# Mutating a nanobody against an MGMT family protein

The target, an MGMT family protein from Gemmatimonas sp.: MSTRPAHPSTRSTRARSAVAKRDGAPAPHVKTLTDAKGSSYPPGRMLIASPLAVQDELASVPEGRVITAPQLRARLARRFGADYTCPITTGIFLRIVAEAALEEARAGEVPVWRVVSENGALLDKLPGGPERQAARLQAEGVAVVRRRSRWFVDDMEHVAMTG

The starting binder, a nanobody numbered sequentially rather than by an antibody scheme: QVQLVESGGGSVQPGGSLRLSCVVSGYTFSTFWTGWFRQVPGKGLEWVSGIIPETGKTYYADSVKGRFTISQDNAKNTVYLQMNSLKPEDTAMYYCAAQVADIFADELENYWGKGTQVTVSS

Folding the sequences together gives this model.
């Protein structure tokens, strides 16, 4: 008779849920990068955020407005005292946030659909797809149009976040 | 498709000035880092200057500090390089470059213009 249960790691070897990834991620931290001329990221203080920090920042985007990924990164950098935010990990964390919201049946409460490209294009790879994103934005009074095979916010100047 | 188009190159005498422009067209998900590189024939690429568009933070190679100024006009999707006090060693093909991330992707994509020639000679 095994009196020891299987090591917890054996139970955790199955794929982690997006909620588990979100809640278990390290806290945001700032890395200082030295001058790496011409080869990589700019020198300075780079924020590695977290899924929860991304989720919290998205909560600040009100109904009827949209935010671009560079705006999201700039806001996170200001909040955590960094010079800029890592674009790769921010994208990964945004995906975790979107998937976690689906897992919790809270997709309507976490406004990932308000994130657009800097030209106003809707996100083809958003969980739920760009057509669902368009419908959600339209329901909030944001004008969207279809050009060829892509959806775009019609008037970015009026709906994009300021600052 | 993202395209970068440089302009403003030309020939000047030492001590002269030129302003390069880089117009970014097409749609992007997340522009992160834009800047300028240069190449003298037969040599490798040398990074010159860069800007993070959303924060406005600028960076310069030591060889151009105090002489070159990078700036942007986001309304025109354009990045500029003002080159003052030009020297013969600044002669090169100048390329605009941008790093872009798909919001949900896990790698950066690099885009390059075709270049604009700057020649500094007496």
């Amino acid at each position: 008779m095994s009196t020891r249960p299987a090591h917890p790691s054996t139970r955790s070897t199955r794929a982690r849920s997006a909620v588990a990834k979100r809640d278990g991620a390290p806290a945001p931290h700032v890395k200082t990068l030295t001058d790496a001329k011409g080869s990589s990221y700019p020198p300075g203080r780079m924020l590695i955020a977290s899924p929860l920090a991304v989720q919290d920042e998205l909560a600040s985007v009100p109904e009827g407005r949209v935010i671009t990924a560079p705006q999201l990164r700039a806001r996170l950098a200001r909040r955590f005292g960094a010079d800029y935010t890592c674009p790769i990990t921010t994208g990964i964390f945004l995906r975790i946030v979107a998937e976690a919201a689906l897992e919790e049946a809270r997709a309507g409460e976490v406004p990932v659909w308000r994130v657009v490209s800097e030209n106003g294009a809707l996100l083809d790879k958003l969980p739920g797809g760009p057509e669902r994103q368009a419908a959600r934005l339209q329901a909030e009074g944001v004008a969207v149009v279809r050009r060829r095979s892509r959806w775009f916010v019609d008037d970015m100047e009026h709906v994009a976040m300021t600052g | 498709q993202v395209q970068l188009v440089e302009s403003g190159g030309g020939s000047v005498q030492p001590g002269g000035s030129l302003r390069l422009s880089c117009v970014v067209s097409g749609y992007t998900f997340s522009t992160f880092w834009t800047g300028w590189f240069r190449q003298v024939p037969g040599k490798g690429l040398e990074w010159v200057s860069g800007i993070i568009p959303e924060t406005g933070k600028t960076y310069y190679a030591d060889s151009v500090k105090g002489r070159f100024t990078i700036s942007q006009d986001n309304a025109k999707n354009t990045v500029y390089l003002q080159m003052n006090s030009l020297k013969p060693e600044d002669t090169a093909m100048y390329y605009c470059a941008a790093q872009v991330a798909d919001i949900f992707a896990d790698e950066l994509e690099n885009y390059w213009g075709k270049g604009t020639q700057v020649t500094v000679s007496s």

In the starting model, the binder's CDR1 met target R73 and E118, while CDR2 lay along target P42, P43 and Y84. CDR3 placed hydrophobic side chains against a patch around target L94 and L123. All structures here, and all gains, losses and neutral effects, are computational estimates rather than measurements. Each design was made from the best one so far, the incumbent, and compared with it.

## Design 1: I103S and L108V

Introduced into the binder, I103S and L108V severely compromised predicted affinity. Binder I103 had nestled against target A69, L94 and L123, and binder L108 against target Y41, P87 and I88. The variant could not be placed reliably, but stripping hydrophobic surface from both CDR3 positions is a plausible cause.

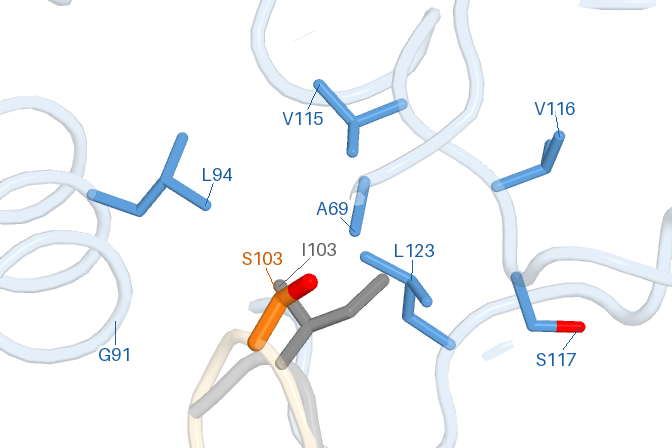
I103S, with the old side chain gray, the new one orange, and target residues including A69, L94 and L123 blue. Each close-up shows one of several predicted models, with close polar atoms joined by dashes; the text goes by what most predictions agree on, which may be fewer bonds.

## Design 2: Y59H and I103L

Under Y59H and I103L, modelled binding was impaired. In CDR2, Y59 had covered target P42 and P43 and hydrogen-bonded to the latter's backbone. Histidine is shorter, and leucine branches differently from isoleucine, so either might have loosened the fit. No trustworthy pose was available to check.

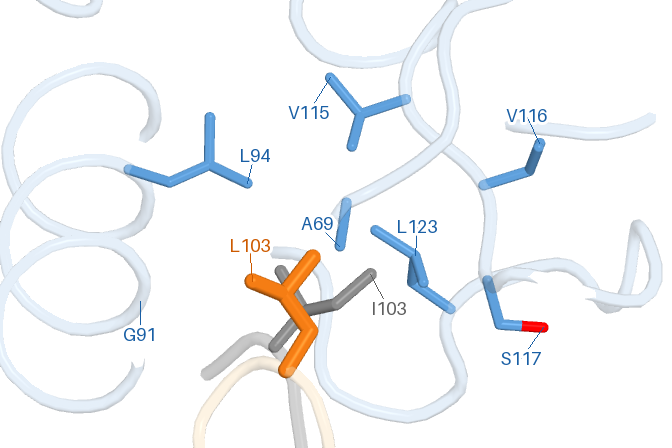
I103L beside target A69, L94 and L123.

## Design 3: T31S and L108A

With T31S and L108A swapped in, the nanobody ended up a weaker predicted binder. In CDR1, T31 had hydrogen-bonded to target R73 and E118, which serine could in principle still do. Alanine, however, lacks leucine's reach toward target Y41 and P87. I would suspect that loss, although the mutations came together and the new geometry was uncertain.

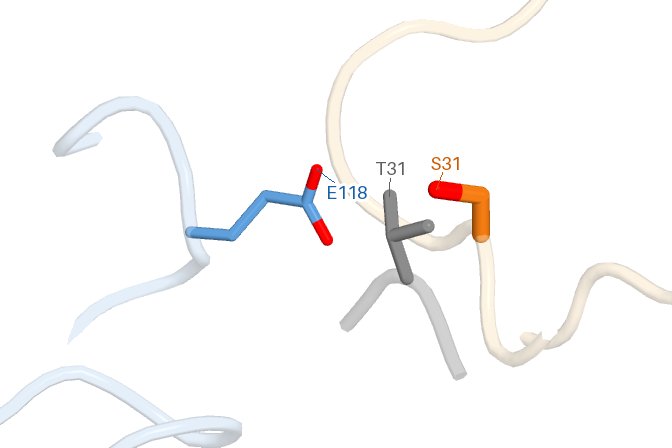
T31S next to target E118.

## Design 4: T31S and F32Y

What T31S and F32Y did was reduce computed binding. F32, also in CDR1, had sat among target Y41, P42, Y84 and P87. An added hydroxyl may be awkward among those rings, or the binder may have missed the threonine methyl. The model was too uncertain to distinguish these explanations.

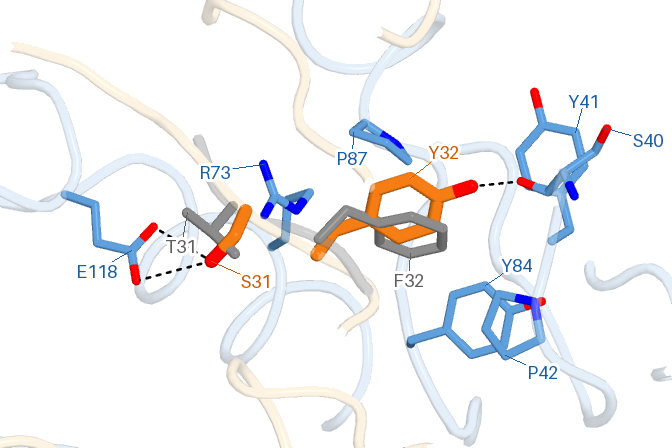
F32Y and T31S with target Y41, P42, Y84, P87 and E118.

## Design 5: F29S and F104Y

With F29S and F104Y, predicted binding came out far weaker than the incumbent's. F29 in CDR1 had only grazed the target, whereas F104 in CDR3 had lain against target L94, R95, L123, K125 and L126. Burying a hydroxyl among leucines could be costly, and F29 may have supported its own loop, but no dependable pose emerged.

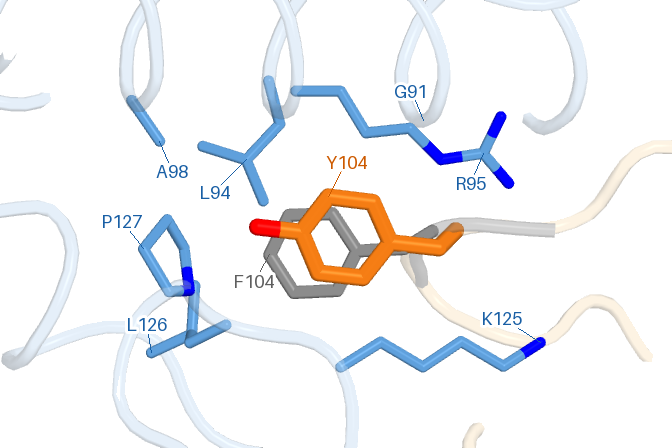
F104Y among target L94, R95, K125 and L126.

## Design 6: S30V and F32T

Introducing S30V and F32T into CDR1 gave a much lower expected affinity. Valine cannot make the side-chain hydrogen bond that binder S30 had offered target R73, and threonine replaces little of a phenyl ring's surface. Either loss could have mattered, though the new contacts were unresolved.

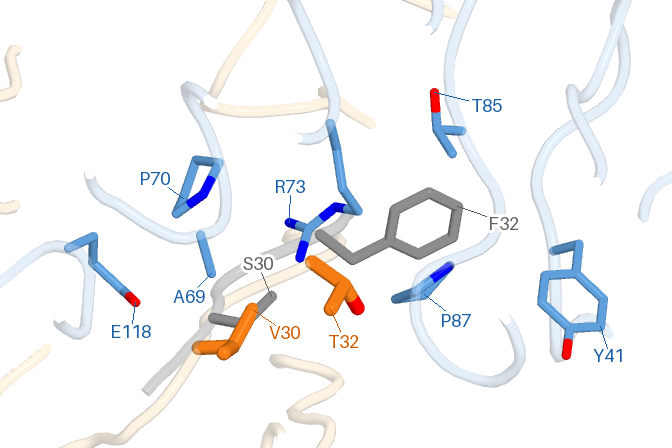
F32T and S30V near target Y41, R73 and P87.

## Design 7: F32L

Under F32L, predicted binding was preserved, and the starting design remained the incumbent. Leucine kept the contacts with target Y41, P42, Y84 and P87. In this pose, a sizeable hydrophobic side chain apparently sufficed without being aromatic.

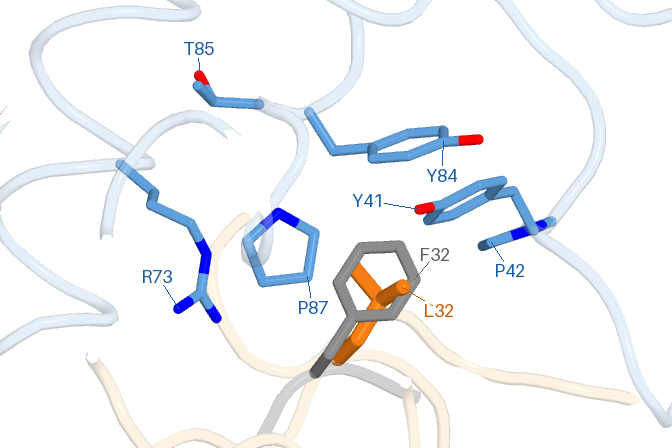
F32L against target Y41, P42, Y84 and P87.

## Design 8: Y27R and F32V

Swapping in Y27R and F32V left a weaker binder in the prediction, with no well-defined placement. Y27 in CDR1 had touched target N119, R150 and F152 and hydrogen-bonded to that arginine. A second arginine could be repelled there, while valine at binder position 32 may fall short where leucine had reached.

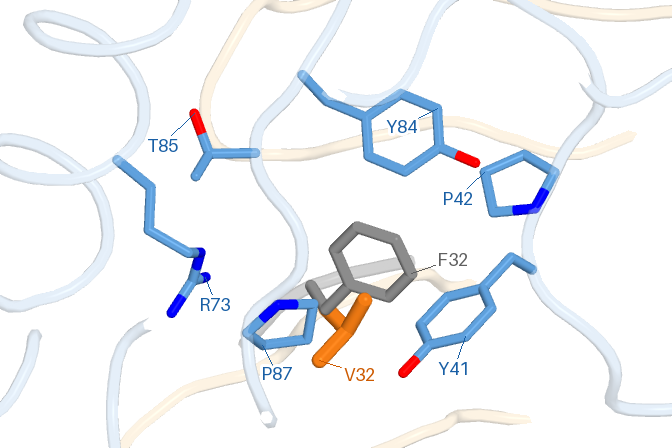
F32V facing target Y41, P42, Y84 and P87.

## Design 9: E54Y and Y59W

The effect of E54Y and Y59W was a large boost in predicted binding, and this CDR2 variant became the incumbent. Binder E54 had rested on target P70 and A74. The tyrosine contacted target P70, Q71 and G163, and its backbone hydrogen-bonded to target R78.

Binder W59 retained the contacts with target P42 and P43, including the hydrogen bond, and binder K57 now also bonded to the backbone of target P43. A broad indole suits proline rings, but neither mutation can be credited alone.

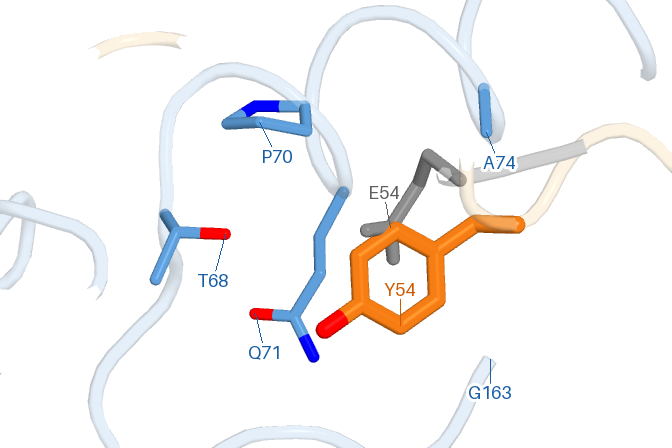
E54Y with target P70, Q71, A74 and G163.

## Design 10: F32D

With F32D, computed binding came out far weaker, and the mutation was dropped. The aspartate formed a salt bridge with target R73 and still touched P87, but gave up target Y41, P42 and Y84. The nanobody shifted, and binder S30 and T31 lost their hydrogen bonds to target R73, with T31 also losing one to target E118. The new ion pair apparently did not repay those losses.

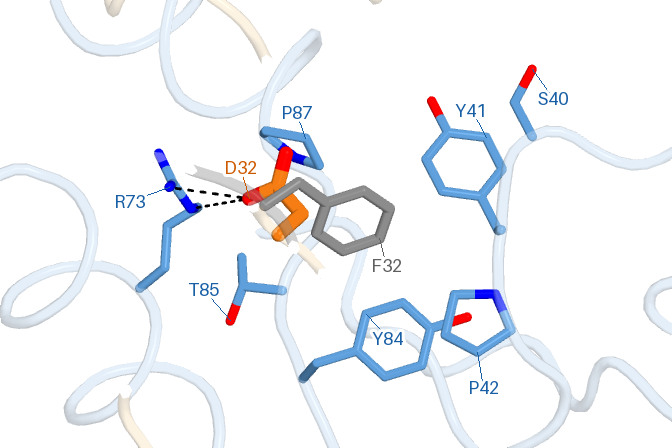
F32D near target R73, Y84 and P87.

## Design 11: Y54E and K57H

Introduced together, Y54E and K57H improved predicted affinity, giving a new incumbent that retained W59. The restored glutamate touched only target P70. Binder H57 kept the lysine's hydrogen bond to the backbone of target P43 and added packing against target D83 and Y84, while binder T55 gained a bond to the backbone of target D83. A closer fit around the imidazole may explain the gain, although the reversion could have contributed.

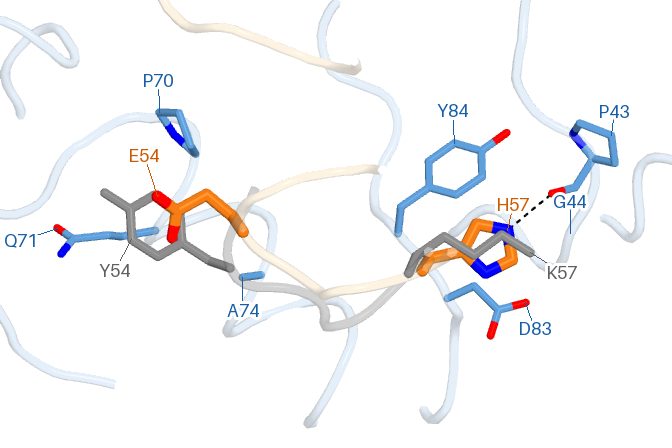
Y54E and K57H with target P43, P70, D83 and Y84.

## Design 12: E107T

Under E107T, modelled binding was essentially unchanged, so the incumbent kept its glutamate. Both side chains at this CDR3 position merely brushed target I88, suggesting that the charge mattered little.

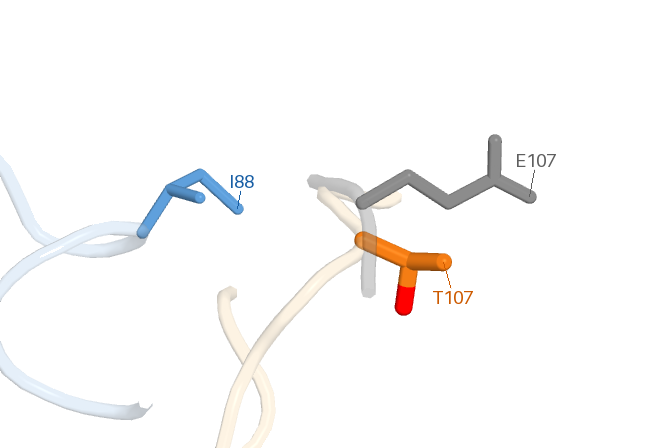
E107T beside target I88.

## Design 13: L108A

With L108A swapped in alone, the nanobody was predicted to bind more weakly. Leucine had spanned target Y41, P87 and I88, whereas alanine scarcely reached I88. New contacts from binder I103 and D106 evidently did not compensate for the missing bulk, which supports the suspicion from design 3.

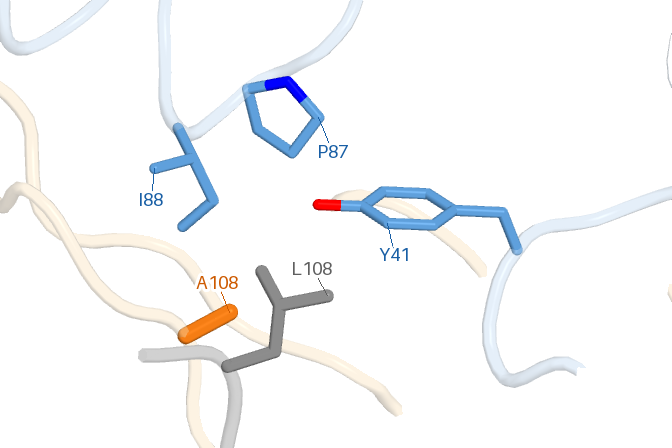
L108A opposite target Y41, P87 and I88.

## Design 14: F32D

What F32D did on this incumbent was boost predicted binding, and it was carried forward. The aspartate left phenylalanine's site, formed a salt bridge with target R73 and lay against target P70. As the nanobody moved, binder F29 reached target A160, and framework F37 and W47 met target S39 and P42, respectively. Some CDR2 contacts were lost.

The background differed from that of design 10 only by Y54E and K57H. I infer that the altered CDR2 allowed a pose in which the salt bridge was worth its cost.

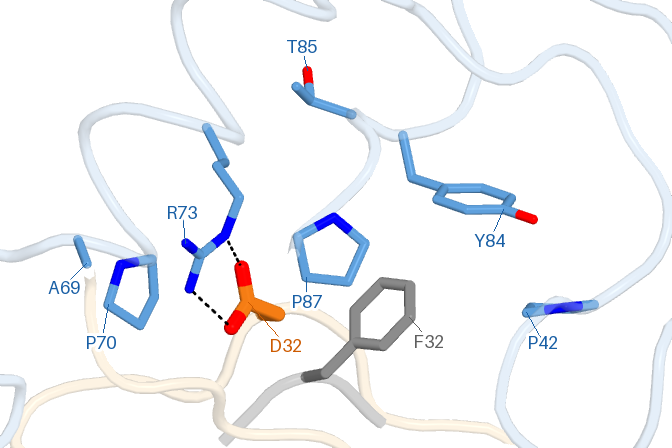
F32D with target P70, R73 and P87.

## Design 15: D32N and A101S

With D32N and A101S, predicted binding came out weaker than the incumbent's. Asparagine reduced the salt bridge with target R73 to a hydrogen bond. In CDR3, A101 had bonded to that arginine through its backbone and leaned on target P87, whereas serine only skimmed the proline. The pose shifted and the recently gained framework contacts disappeared, perhaps because the hold on target R73 had loosened.

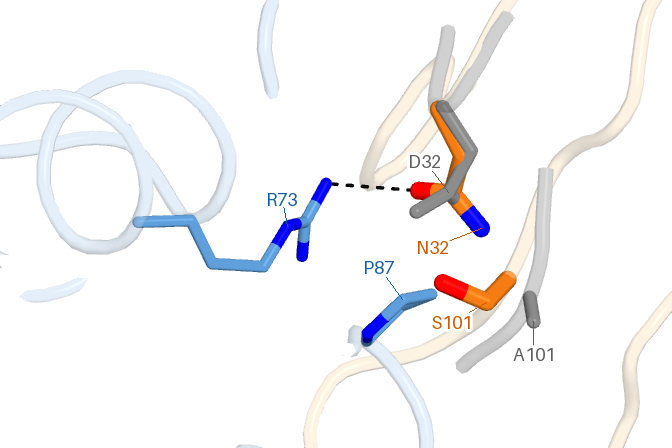
D32N and A101S near target R73 and P87, with the old binder superimposed on the new pose.

## Design 16: I52R and F104Y

Introducing I52R and F104Y sharply lowered computed affinity and left the pose uncertain. I52 in CDR2 had touched target A74, so an arginine there would probably approach target R73, R75 and R78. Binder F104 had contacted target G91, L123 and K125. Its tyrosine replacement accompanied a large loss, as in design 5, but neither design isolated it.

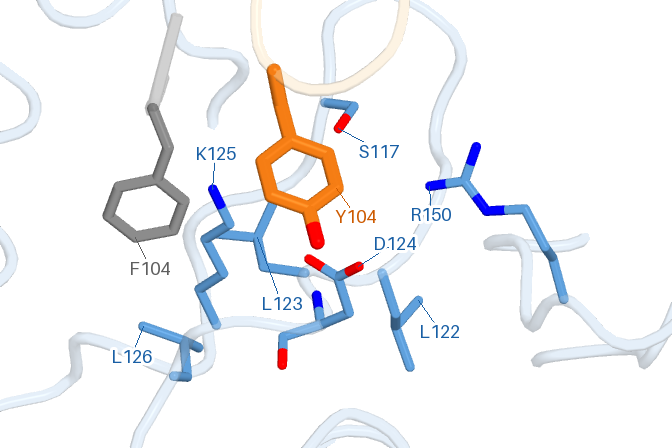
F104Y near target L123 and K125, with the variant superimposed on the earlier design's pose.

## Design 17: H57T and I103L

Under H57T and I103L, predicted binding was badly impaired. Binder H57 had lain against and hydrogen-bonded to target D83, which threonine may be too short to reach. Binder I103 had fitted among target A69, T90, G91, L94 and L123, where leucine's shape may be less suitable. Without a reliable pose, both explanations remain conjecture.

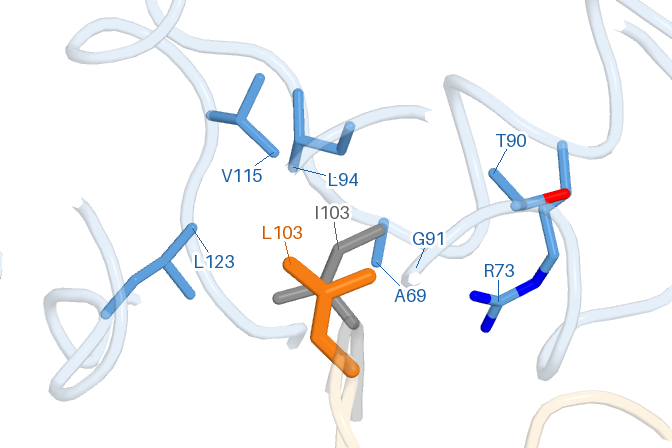
I103L among target A69, T90, G91, L94 and L123.

## What this target wants from a binder

Design 14 was the best overall. It carried F32D, K57H and Y59W, had a confidently modelled interface, and was predicted to bind far better than the start.

Its sequence: QVQLVESGGGSVQPGGSLRLSCVVSGYTFSTDWTGWFRQVPGKGLEWVSGIIPETGHTWYADSVKGRFTISQDNAKNTVYLQMNSLKPEDTAMYYCAAQVADIFADELENYWGKGTQVTVSS

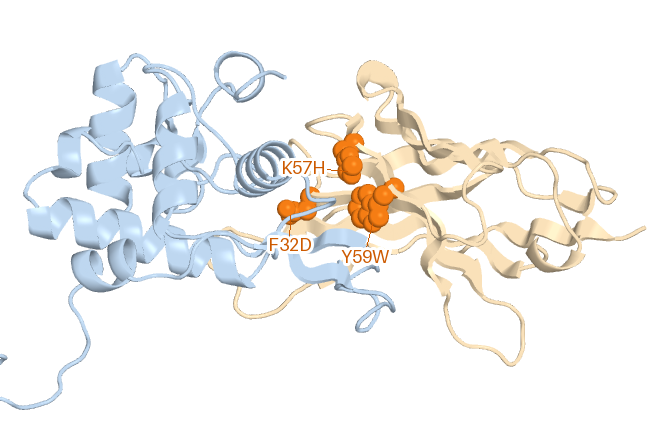
The final complex, with the target pale blue, the binder pale orange and side chains that differ from the start as orange spheres.

The predictions favor hydrophobic side chains in CDR3: I103 against target A69 and L94, F104 beside target L123 and K125, and L108 across target Y41, P87 and I88. In CDR2 they favor a broad aromatic, W59, over target P42 and Y84, and a hydrogen-bonding ring, H57, at target D83, although each arrived with another mutation. With those rings and E54, which finally paired with target R75, they favor a carboxylate at binder position 32 facing target R73. That preference depends on context, since the same aspartate was strongly disfavored alongside binder Y54 and K57.

The clearest change to avoid is trimming binder L108. Paired mutations also argue, less directly, against replacing I103, adding a hydroxyl to F104, putting arginine at position 52 or neutralizing D32 once its salt bridge is established.